# Editing a minibinder against a copper A domain protein

The target is the cytochrome oxidase subunit II copper A binding domain-containing protein from Peribacillus saganii.

Target sequence: MLFISIFLAIFTLMACSNETTAKSEPQTSKQIDKSEETIKEIEIVAKTGPNPEDFVFEPAEVTVKEGETVNITLKSADQVKHELWLPKIKGARVASGESVQFTPEQAGEYLGSCSELCGVGHAIMSFKLIVQ

Starting binder: GKIYLFSIFIDIEKDGSFDVEIMISSEDKSEYEESFKFDKNKEDSLKKFLEEIVDYLKKRFKIFRIYVLYLENVVFIDYLIEDN

In silico complex, binder last:
């Protein structure tokens, strides 16, 4: 019941404009560690294409350890600008061509999305950070 | 005018509480982030809060598009807006 009421409120907020978009799920990871402090280096490549489904973060899902310092570098595979935002982790926001560092202190799943207007697939670019 | 993305993130926690994160982003970089928490059984307060944000956006900006992404227990809402 609670979720139904929130969904109704969200639909009401959208009634003045007419755009909606699909759901997506993140997959796969790749990693290189570099420091004696054991900073986990994560490279994410944002990709586009002619269809909305071609807009992805690769990898779309990464697992790290609770208390581990993580450095995410976001790259764009083309000339399109992107930004990755993980709202539930303070400061975990990074534009393409840049890096961000943070230390997740609590285990959990942290969902992220593209926070830079990047084209037809903007709304479906998602990412998941698993902290365990 | 200047183009912004006004982003609203809503996380519906298992205990029935709501975490809301708001961000404003532009080509110059994002300039604003703020967090709000609504306890369980505060659904009407959250609804009013969101309505007030939308009313403000409609009065102060031209809204071109709304993007919505639902993932599990969270939703991202992006308003593509133009400053006058």
């Amino acid at each position: 019941m609670l979720f139904i009421s929130i969904f109704l409120a969200i639909f009401t907020l959208m009634a003045c404009s007419n755009e909606t978009t699909a759901k997506s799920e993140p997959q796969t990871s790749k990693q290189i560690d570099k420091s004696e402090e054991t900073i986990k280096e994560i490279e994410i490549v944002a990709k586009t294409g002619p269809n909305p489904e071609d807009f992805v973060f690769e990898p779309a899902e990464v697992t790290v350890k609770e208390g581990e310092t993580v450095n995410i570098t976001l790259k764009s595979a083309d000339q399109v600008k992107h930004e990755l935002w993980l709202p539930k982790i303070k400061g975990a926001r990074v534009a393409s061509g840049e890096s961000v560092q943070f230390t997740p202190e609590q285990a959990g799943e942290y969902l992220g999305s593209c926070s830079e207007l990047c084209g037809v697939g903007h709304a479906i670019m998602s990412f998941k950070l698993i902290v365990q | 005018g200047k183009i912004y993305l006004f982003s609203i993130f809503i996380d519906i926690e298992k205990d029935g509480s709501f975490d809301v994160e708001i961000m404003i982003s532009s080509e110059d970089k994002s300039e604003y982030e703020e967090s709000f928490k609504f306890d369980k059984n505060k659904e009407d307060s959250l609804k009013k809060f969101l309505e007030e944000i939308v009313d403000y956006l409609k009065k102060r900006f031209k809204i071109f598009r709304i993007y919505v992404l639902y993932l599990e227990n969270v939703v991202f809402i992006d308003y593509l807006i133009e400053d006058n």

Every structure and effect on binding described here comes from computation rather than experiment.

## Round 1: M23Y + K58I + L71M

Binder M23 rests against target W85 and R93, binder K58 meets target C16, and binder L71 touches target S24, L111 and S126. Adding M23Y + K58I + L71M should make binding much weaker. The variant cannot be placed reliably on the target, so no single edit can be blamed. The starting binder remains the working design.

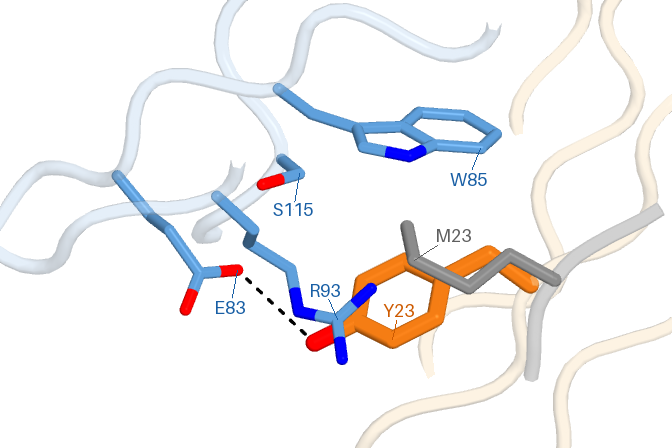
M23Y near target E83, W85, R93 and S115, with the old side chain gray, the new one orange and target residues blue. The close-ups each come from a single predicted structure, whose polar contacts are dashed; only those that persist from model to model count as bonds in the text.

## Round 2: E21H + E43K + Y70K

Binder E21 lies against target W85 and P87, binder E43 touches target L2 and I6 and hydrogen-bonds to S5, and binder Y70 meets target F7 and K23. With E21H + E43K + Y70K, the binder is predicted to hold about as strongly, and the edits are dropped. The histidine keeps the old contacts and hydrogen-bonds to the target P87 backbone, while neither lysine finds a lasting partner. Gains and losses may cancel.

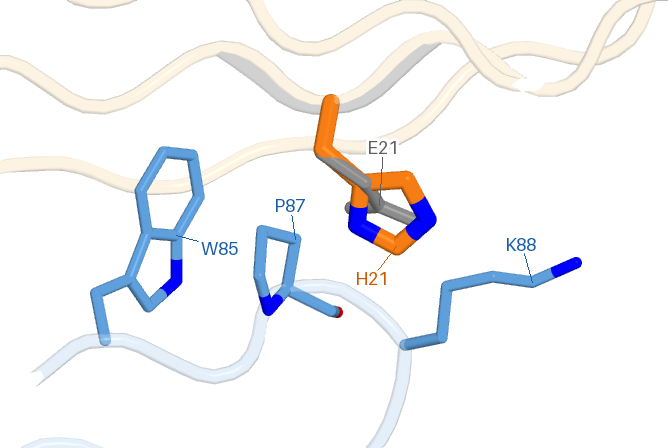
E21H beside target W85, P87 and K88.

## Round 3: E43K

E43→K now comes alone, replacing the binder glutamate that meets target L2, S5 and I6. The computed verdict is a probable wash, and the working design stands. The lysine gives up those contacts, suggesting that this grip on the target's N-terminal stretch contributes little.

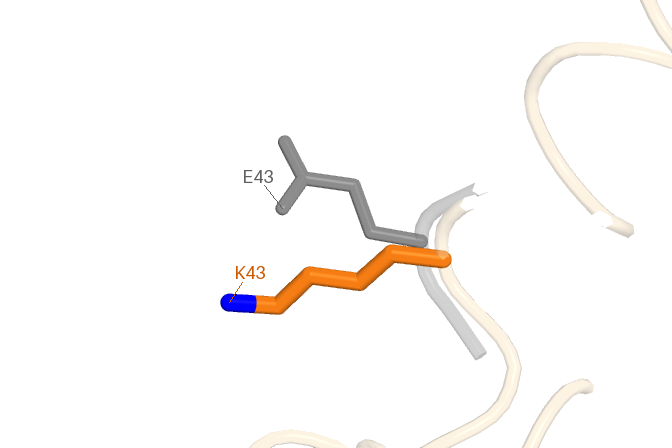
Close-up of binder edit E43K.

## Round 4: I12Q

Binder I12 touches target F3. Adding I12→Q should make little difference to binding, and it is not kept. Glutamine still reaches target F3, so this spot seems not to need a hydrophobic side chain.

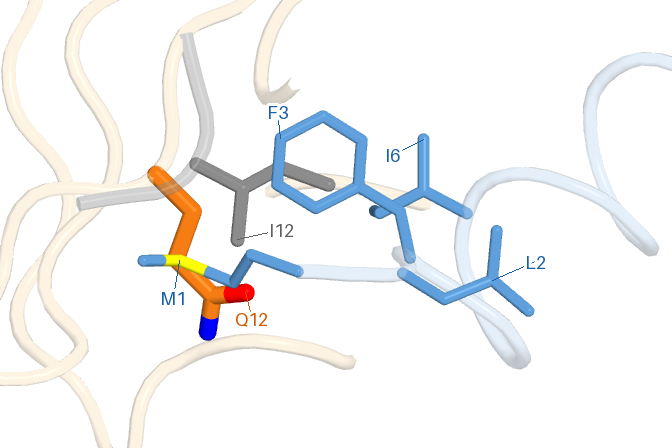
I12Q near target M1, L2, F3 and I6.

## Round 5: K29R + F76L

Binder K29 forms a salt bridge with target E98, and binder F76 nestles against target W85, P87, G112 and S113. Edited by K29R + F76L, the binder is expected to bind far less strongly, so both edits are discarded. No trustworthy complex emerges. Losing the broad aromatic ring is the likelier cause, since the K29 bridge vanishes harmlessly in rounds 2 to 4, but neither edit is tested alone.

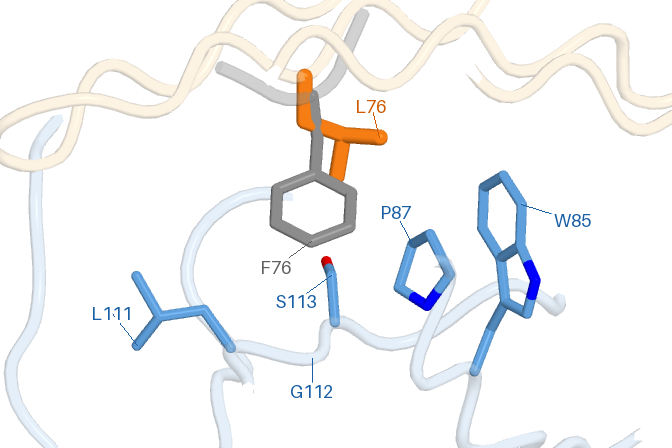
F76L among target W85, P87, L111, G112 and S113.

## Round 6: E21Q + S30T + E43K

Binder E21 touches target W85 and P87, binder S30 hydrogen-bonds to target R93, and binder E43 meets the target's N-terminal stretch. E21Q + S30T + E43K is a probable impairment in the model and is set aside. The binder docks differently, although the glutamine adds a hydrogen bond to the target P87 backbone and the threonine still bonds to target R93. E43→K alone is neutral, which points to the other edits or the combination.

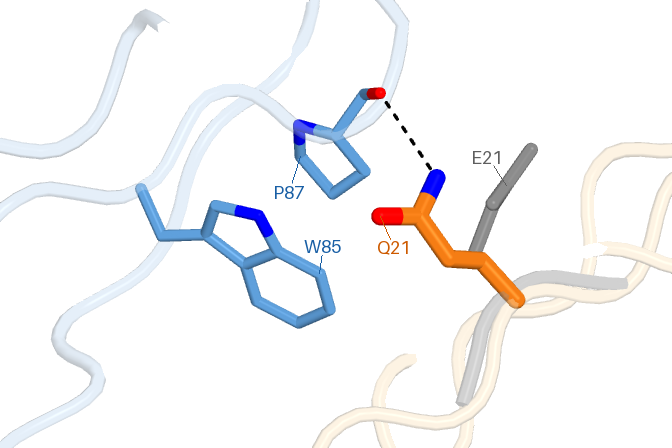
E21Q beside target W85 and P87.

## Round 7: S25K

Binder S25 only grazes target S115. Adding S25→K should make binding tighter, and this variant becomes the working design. The lysine reaches along target S115 and forms salt bridges with target E83 and E116. A long, positive side chain probably suits this acidic patch, which serine is too short to exploit.

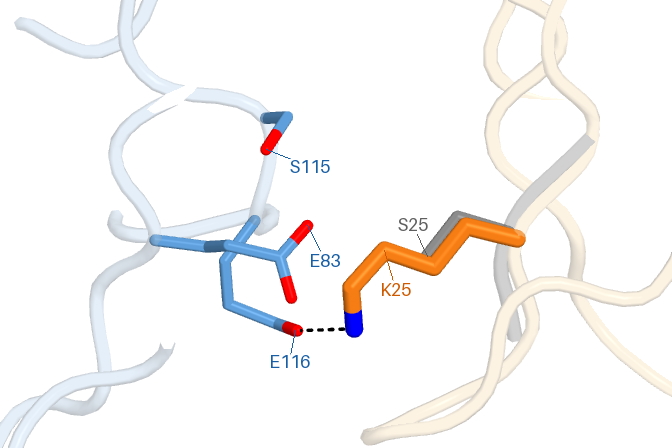
S25K with target E83, S115 and E116.

## Round 8: F9A + E34K + F49Y

Binder F9 covers target W85, P87 and K88, while binder E34 and F49 have no stable target partners. With F9A + E34K + F49Y, the binder is predicted to bind less strongly, and the edits are dropped. Alanine no longer reaches target K88, and binder D11 loses its salt bridge to that lysine. The other new residues stay out of contact, so the missing ring is a plausible, unproven cause.

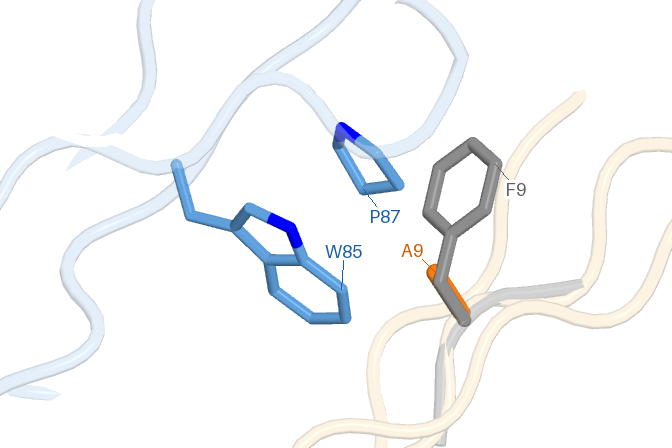
F9A beside target W85 and P87.

## Round 9: Y56F + L69K + E72I

Binder Y56 makes no consistent target contact, and binder L69 touches target A123. Binder E72 leans on target L111 and pairs with K128, though it also sits near the like-charged E109. Y56F + L69K + E72I is computed to be a probable large impairment, and the working design stands.

The new lysine hydrogen-bonds to target S113 and the backbone of A123 and M125, but the isoleucine keeps none of the glutamate's contacts. That lost salt bridge and packing may account for part of the drop.

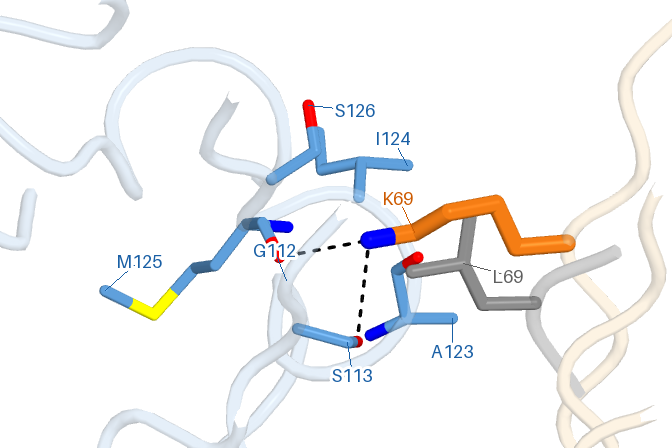
L69K among target G112, S113, A123, I124, M125 and S126.

## Round 10: Y32E + L69K

Binder Y32 has no steady partner here, and binder L69 touches target A123. Adding Y32E + L69K should make binding weaker, so neither is kept. The glutamate stays free, the lysine makes the same hydrogen bonds as before, and binder E72 slips off target L111. Those bonds may not repay the cost of stripping water from a charged group.

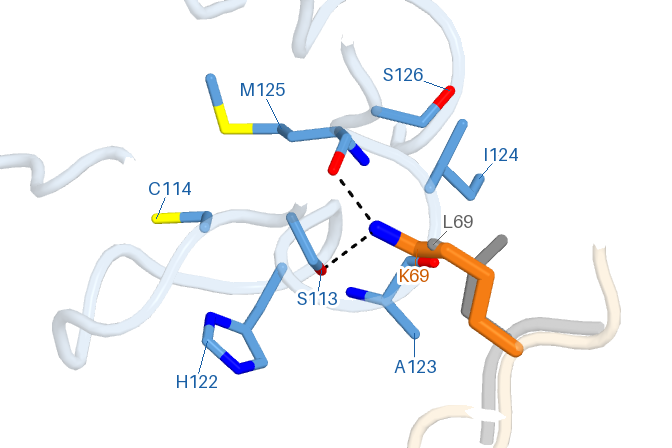
L69K near target S113, C114 and H122 through S126.

## Round 11: S7M + E31S

Binder S7 touches target W85, while binder E31 has no lasting contact. Edited by S7M + E31S, the binder is expected to bind more strongly, and both edits enter the working design. Methionine settles against target S115, the new serine hydrogen-bonds to target R93, and binder K25 gains a hydrogen bond to the target S115 backbone. Either edit, or the accompanying shift in docking, could supply the benefit.

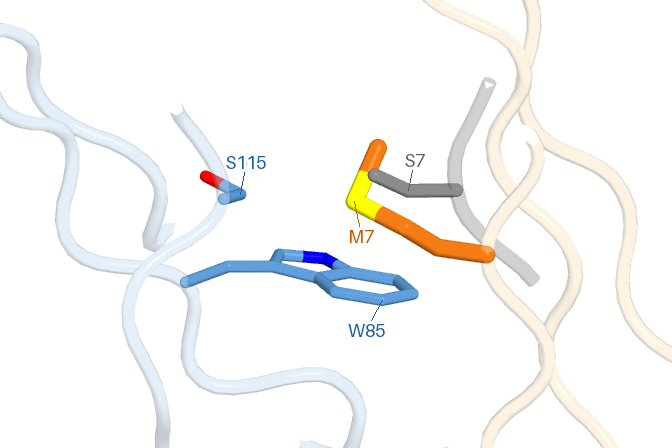
S7M with target W85 and S115.

## Round 12: Y32E + K42E + L69K

In the current working design, binder Y32 touches target L13, binder K42 is free, and binder L69 brushes target S113, A123, I124 and S126. The prediction for Y32E + K42E + L69K is a probable impairment, and the edits are discarded. The lysine again makes its hydrogen bonds, while binder E72 leaves target L111 and binder Y67 leaves target L117. L69→K is never isolated, but each setback that includes it suggests it disturbs neighboring packing.

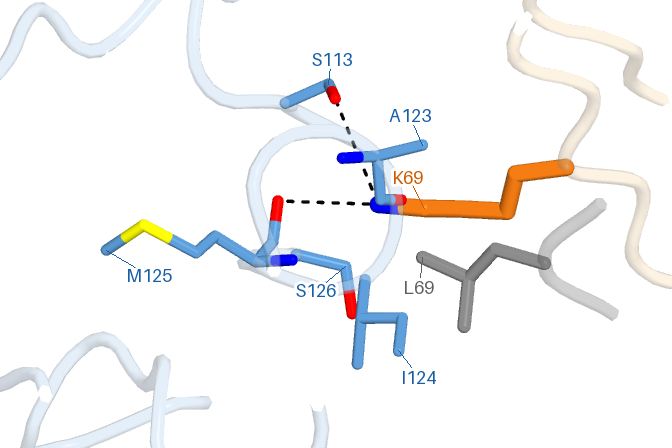
L69K near target S113, A123, I124, M125 and S126.

## Round 13: E33R

Binder E33 forms a salt bridge with target R93. Adding E33→R should make binding weaker, and it is not carried forward. The arginine instead lies against target W85 and hydrogen-bonds to the P87 backbone. These contacts apparently do not offset turning an attraction to target R93 into a possible repulsion.

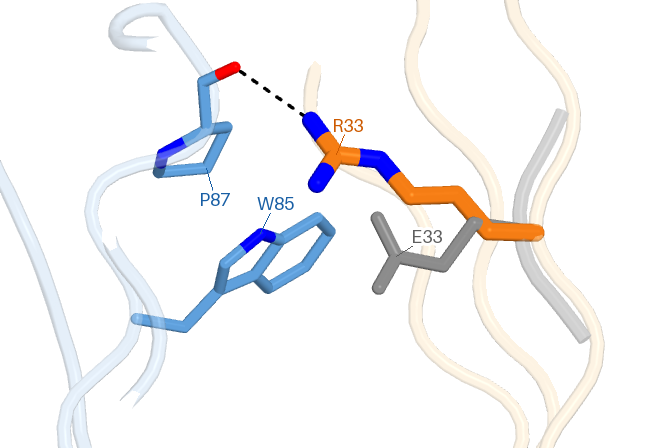
E33R beside target W85 and P87.

## Round 14: L5Y + I53L + F61A

Binder L5 skims target S115, E116, L117 and H122, while binder I53 and F61 lack steady target contacts. With L5Y + I53L + F61A, the binder is predicted to bind far less strongly, so the working design stands. The tyrosine presses against target S115 and L117 and hydrogen-bonds to H122, and the new leucine reaches target I10. Binder E72 loses target L111, but the contacts hardly explain so large a drop.

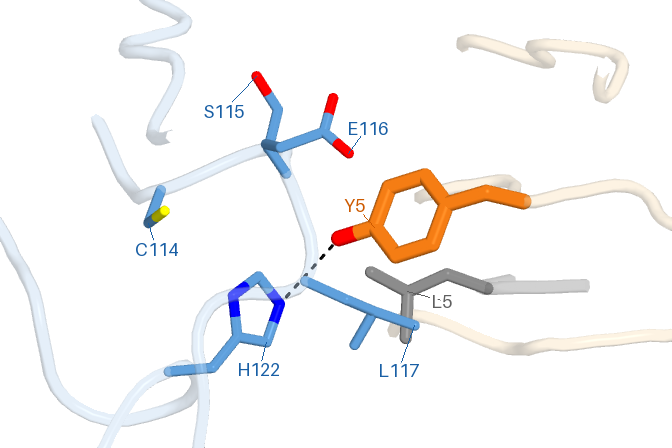
L5Y near target C114, S115, E116, L117 and H122.

## Round 15: D78P

Binder D78, in the last strand, hydrogen-bonds to target H122. D78→P is a probable large impairment in the model and is dropped. The hydrogen bond disappears, and binder Y67 loses target L117. Proline also lacks the backbone NH used in strand pairing, so the damage may reflect a distorted sheet as well as the missing bond.

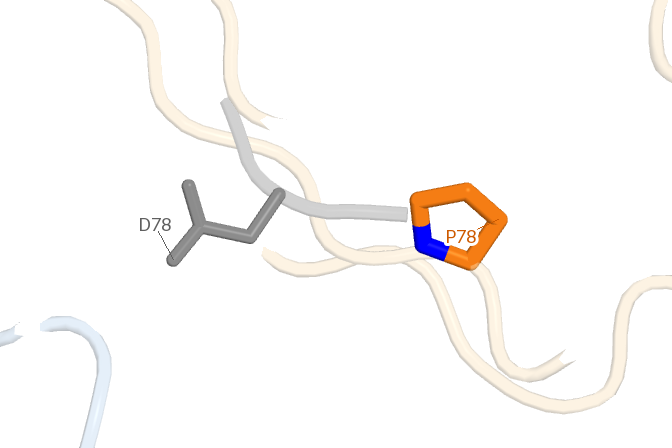
Close-up of binder edit D78P.

## Round 16: E21I + Y32E + K37F

Binder E21 lies against target W85 and P87, binder Y32 touches target L13, and binder K37 has no stable partner. Adding E21I + Y32E + K37F should make binding tighter, and all three join the working design.

Isoleucine keeps the contacts with target W85 and P87, while the other new residues do not steadily touch the target. Binder L71 regains target S126, and binder E33 loses its bridge to target R93. A nonpolar side chain plausibly suits the tryptophan and proline rings better than the glutamate, histidine or glutamine seen here earlier, though no variant isolates it.

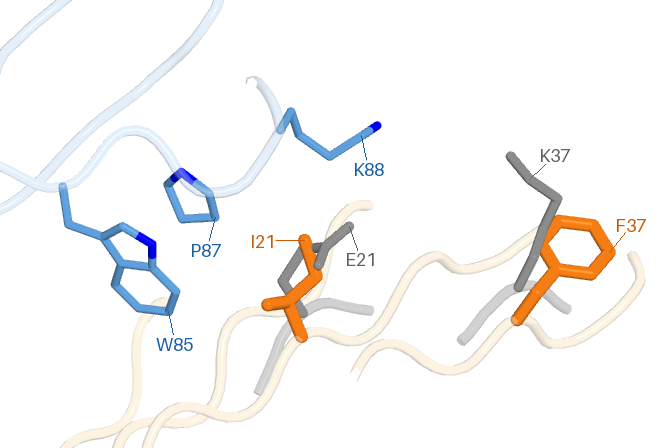
E21I and K37F, with target W85, P87 and K88.

## Round 17: I22T

Binder I22 makes no lasting target contact. Edited by I22→T, the binder is expected to bind about as strongly, and the edit is not kept. Threonine also stays clear of the target and, being β-branched like isoleucine, probably suits the strand.

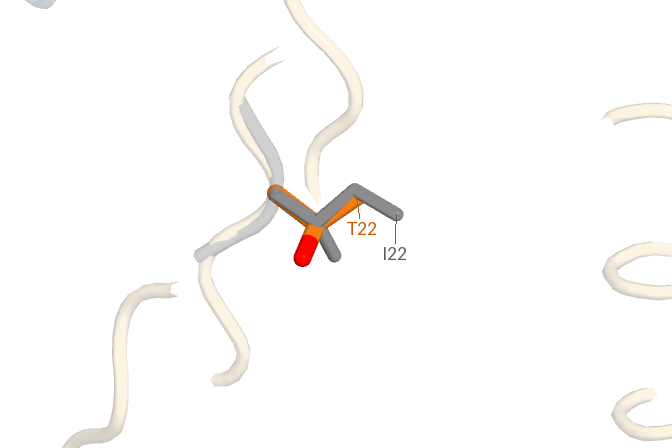
Close-up of binder edit I22T.

## The resulting design

The best design is the one from round 16, carrying S7M + E21I + S25K + E31S + Y32E + K37F. It is predicted to bind far more strongly than the starting binder, with a confidently modelled interface.

Final binder: GKIYLFMIFIDIEKDGSFDVIIMIKSEDKSSEEESFFFDKNKEDSLKKFLEEIVDYLKKRFKIFRIYVLYLENVVFIDYLIEDN

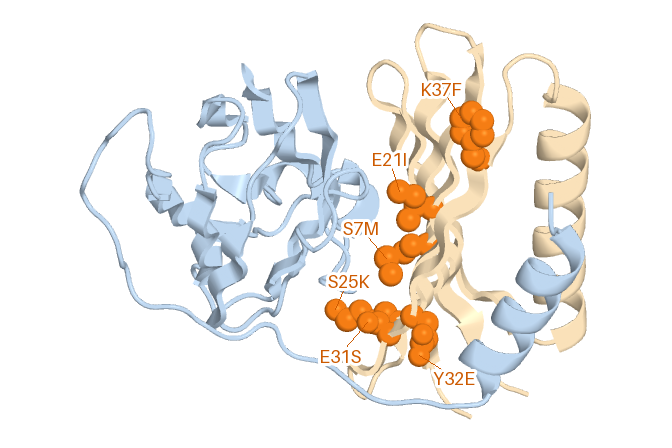
The final complex, with the target pale blue, the binder pale orange and the changed side chains as orange spheres.

## What this target wants

The predictions favor nonpolar cover for the target surface around W85 and P87, supplied by binder F9, I21, M23 and F76. Binder L71 and V74 extend that cover to target L111, and binder Y67 and L80 to target L117.

Around this patch, they favor complementary polar groups. The clearest case is lysine at binder position 25, bridging target E83 and E116. Binder D11, E13 and D19 pair with target K88, binder E72 with target K128, and binder D78 with target H122. Methionine at binder position 7, against target S115, and serine at 31, bonded to target R93, are favored as a pair.

The predictions disfavor arginine at binder position 33 and proline at 78. Less certainly, because the edits come in groups, they disfavor shrinking binder F9 or F76, replacing E72, or putting lysine at 69, however many hydrogen bonds it offers. Contacts with the target's N-terminal stretch appear largely dispensable.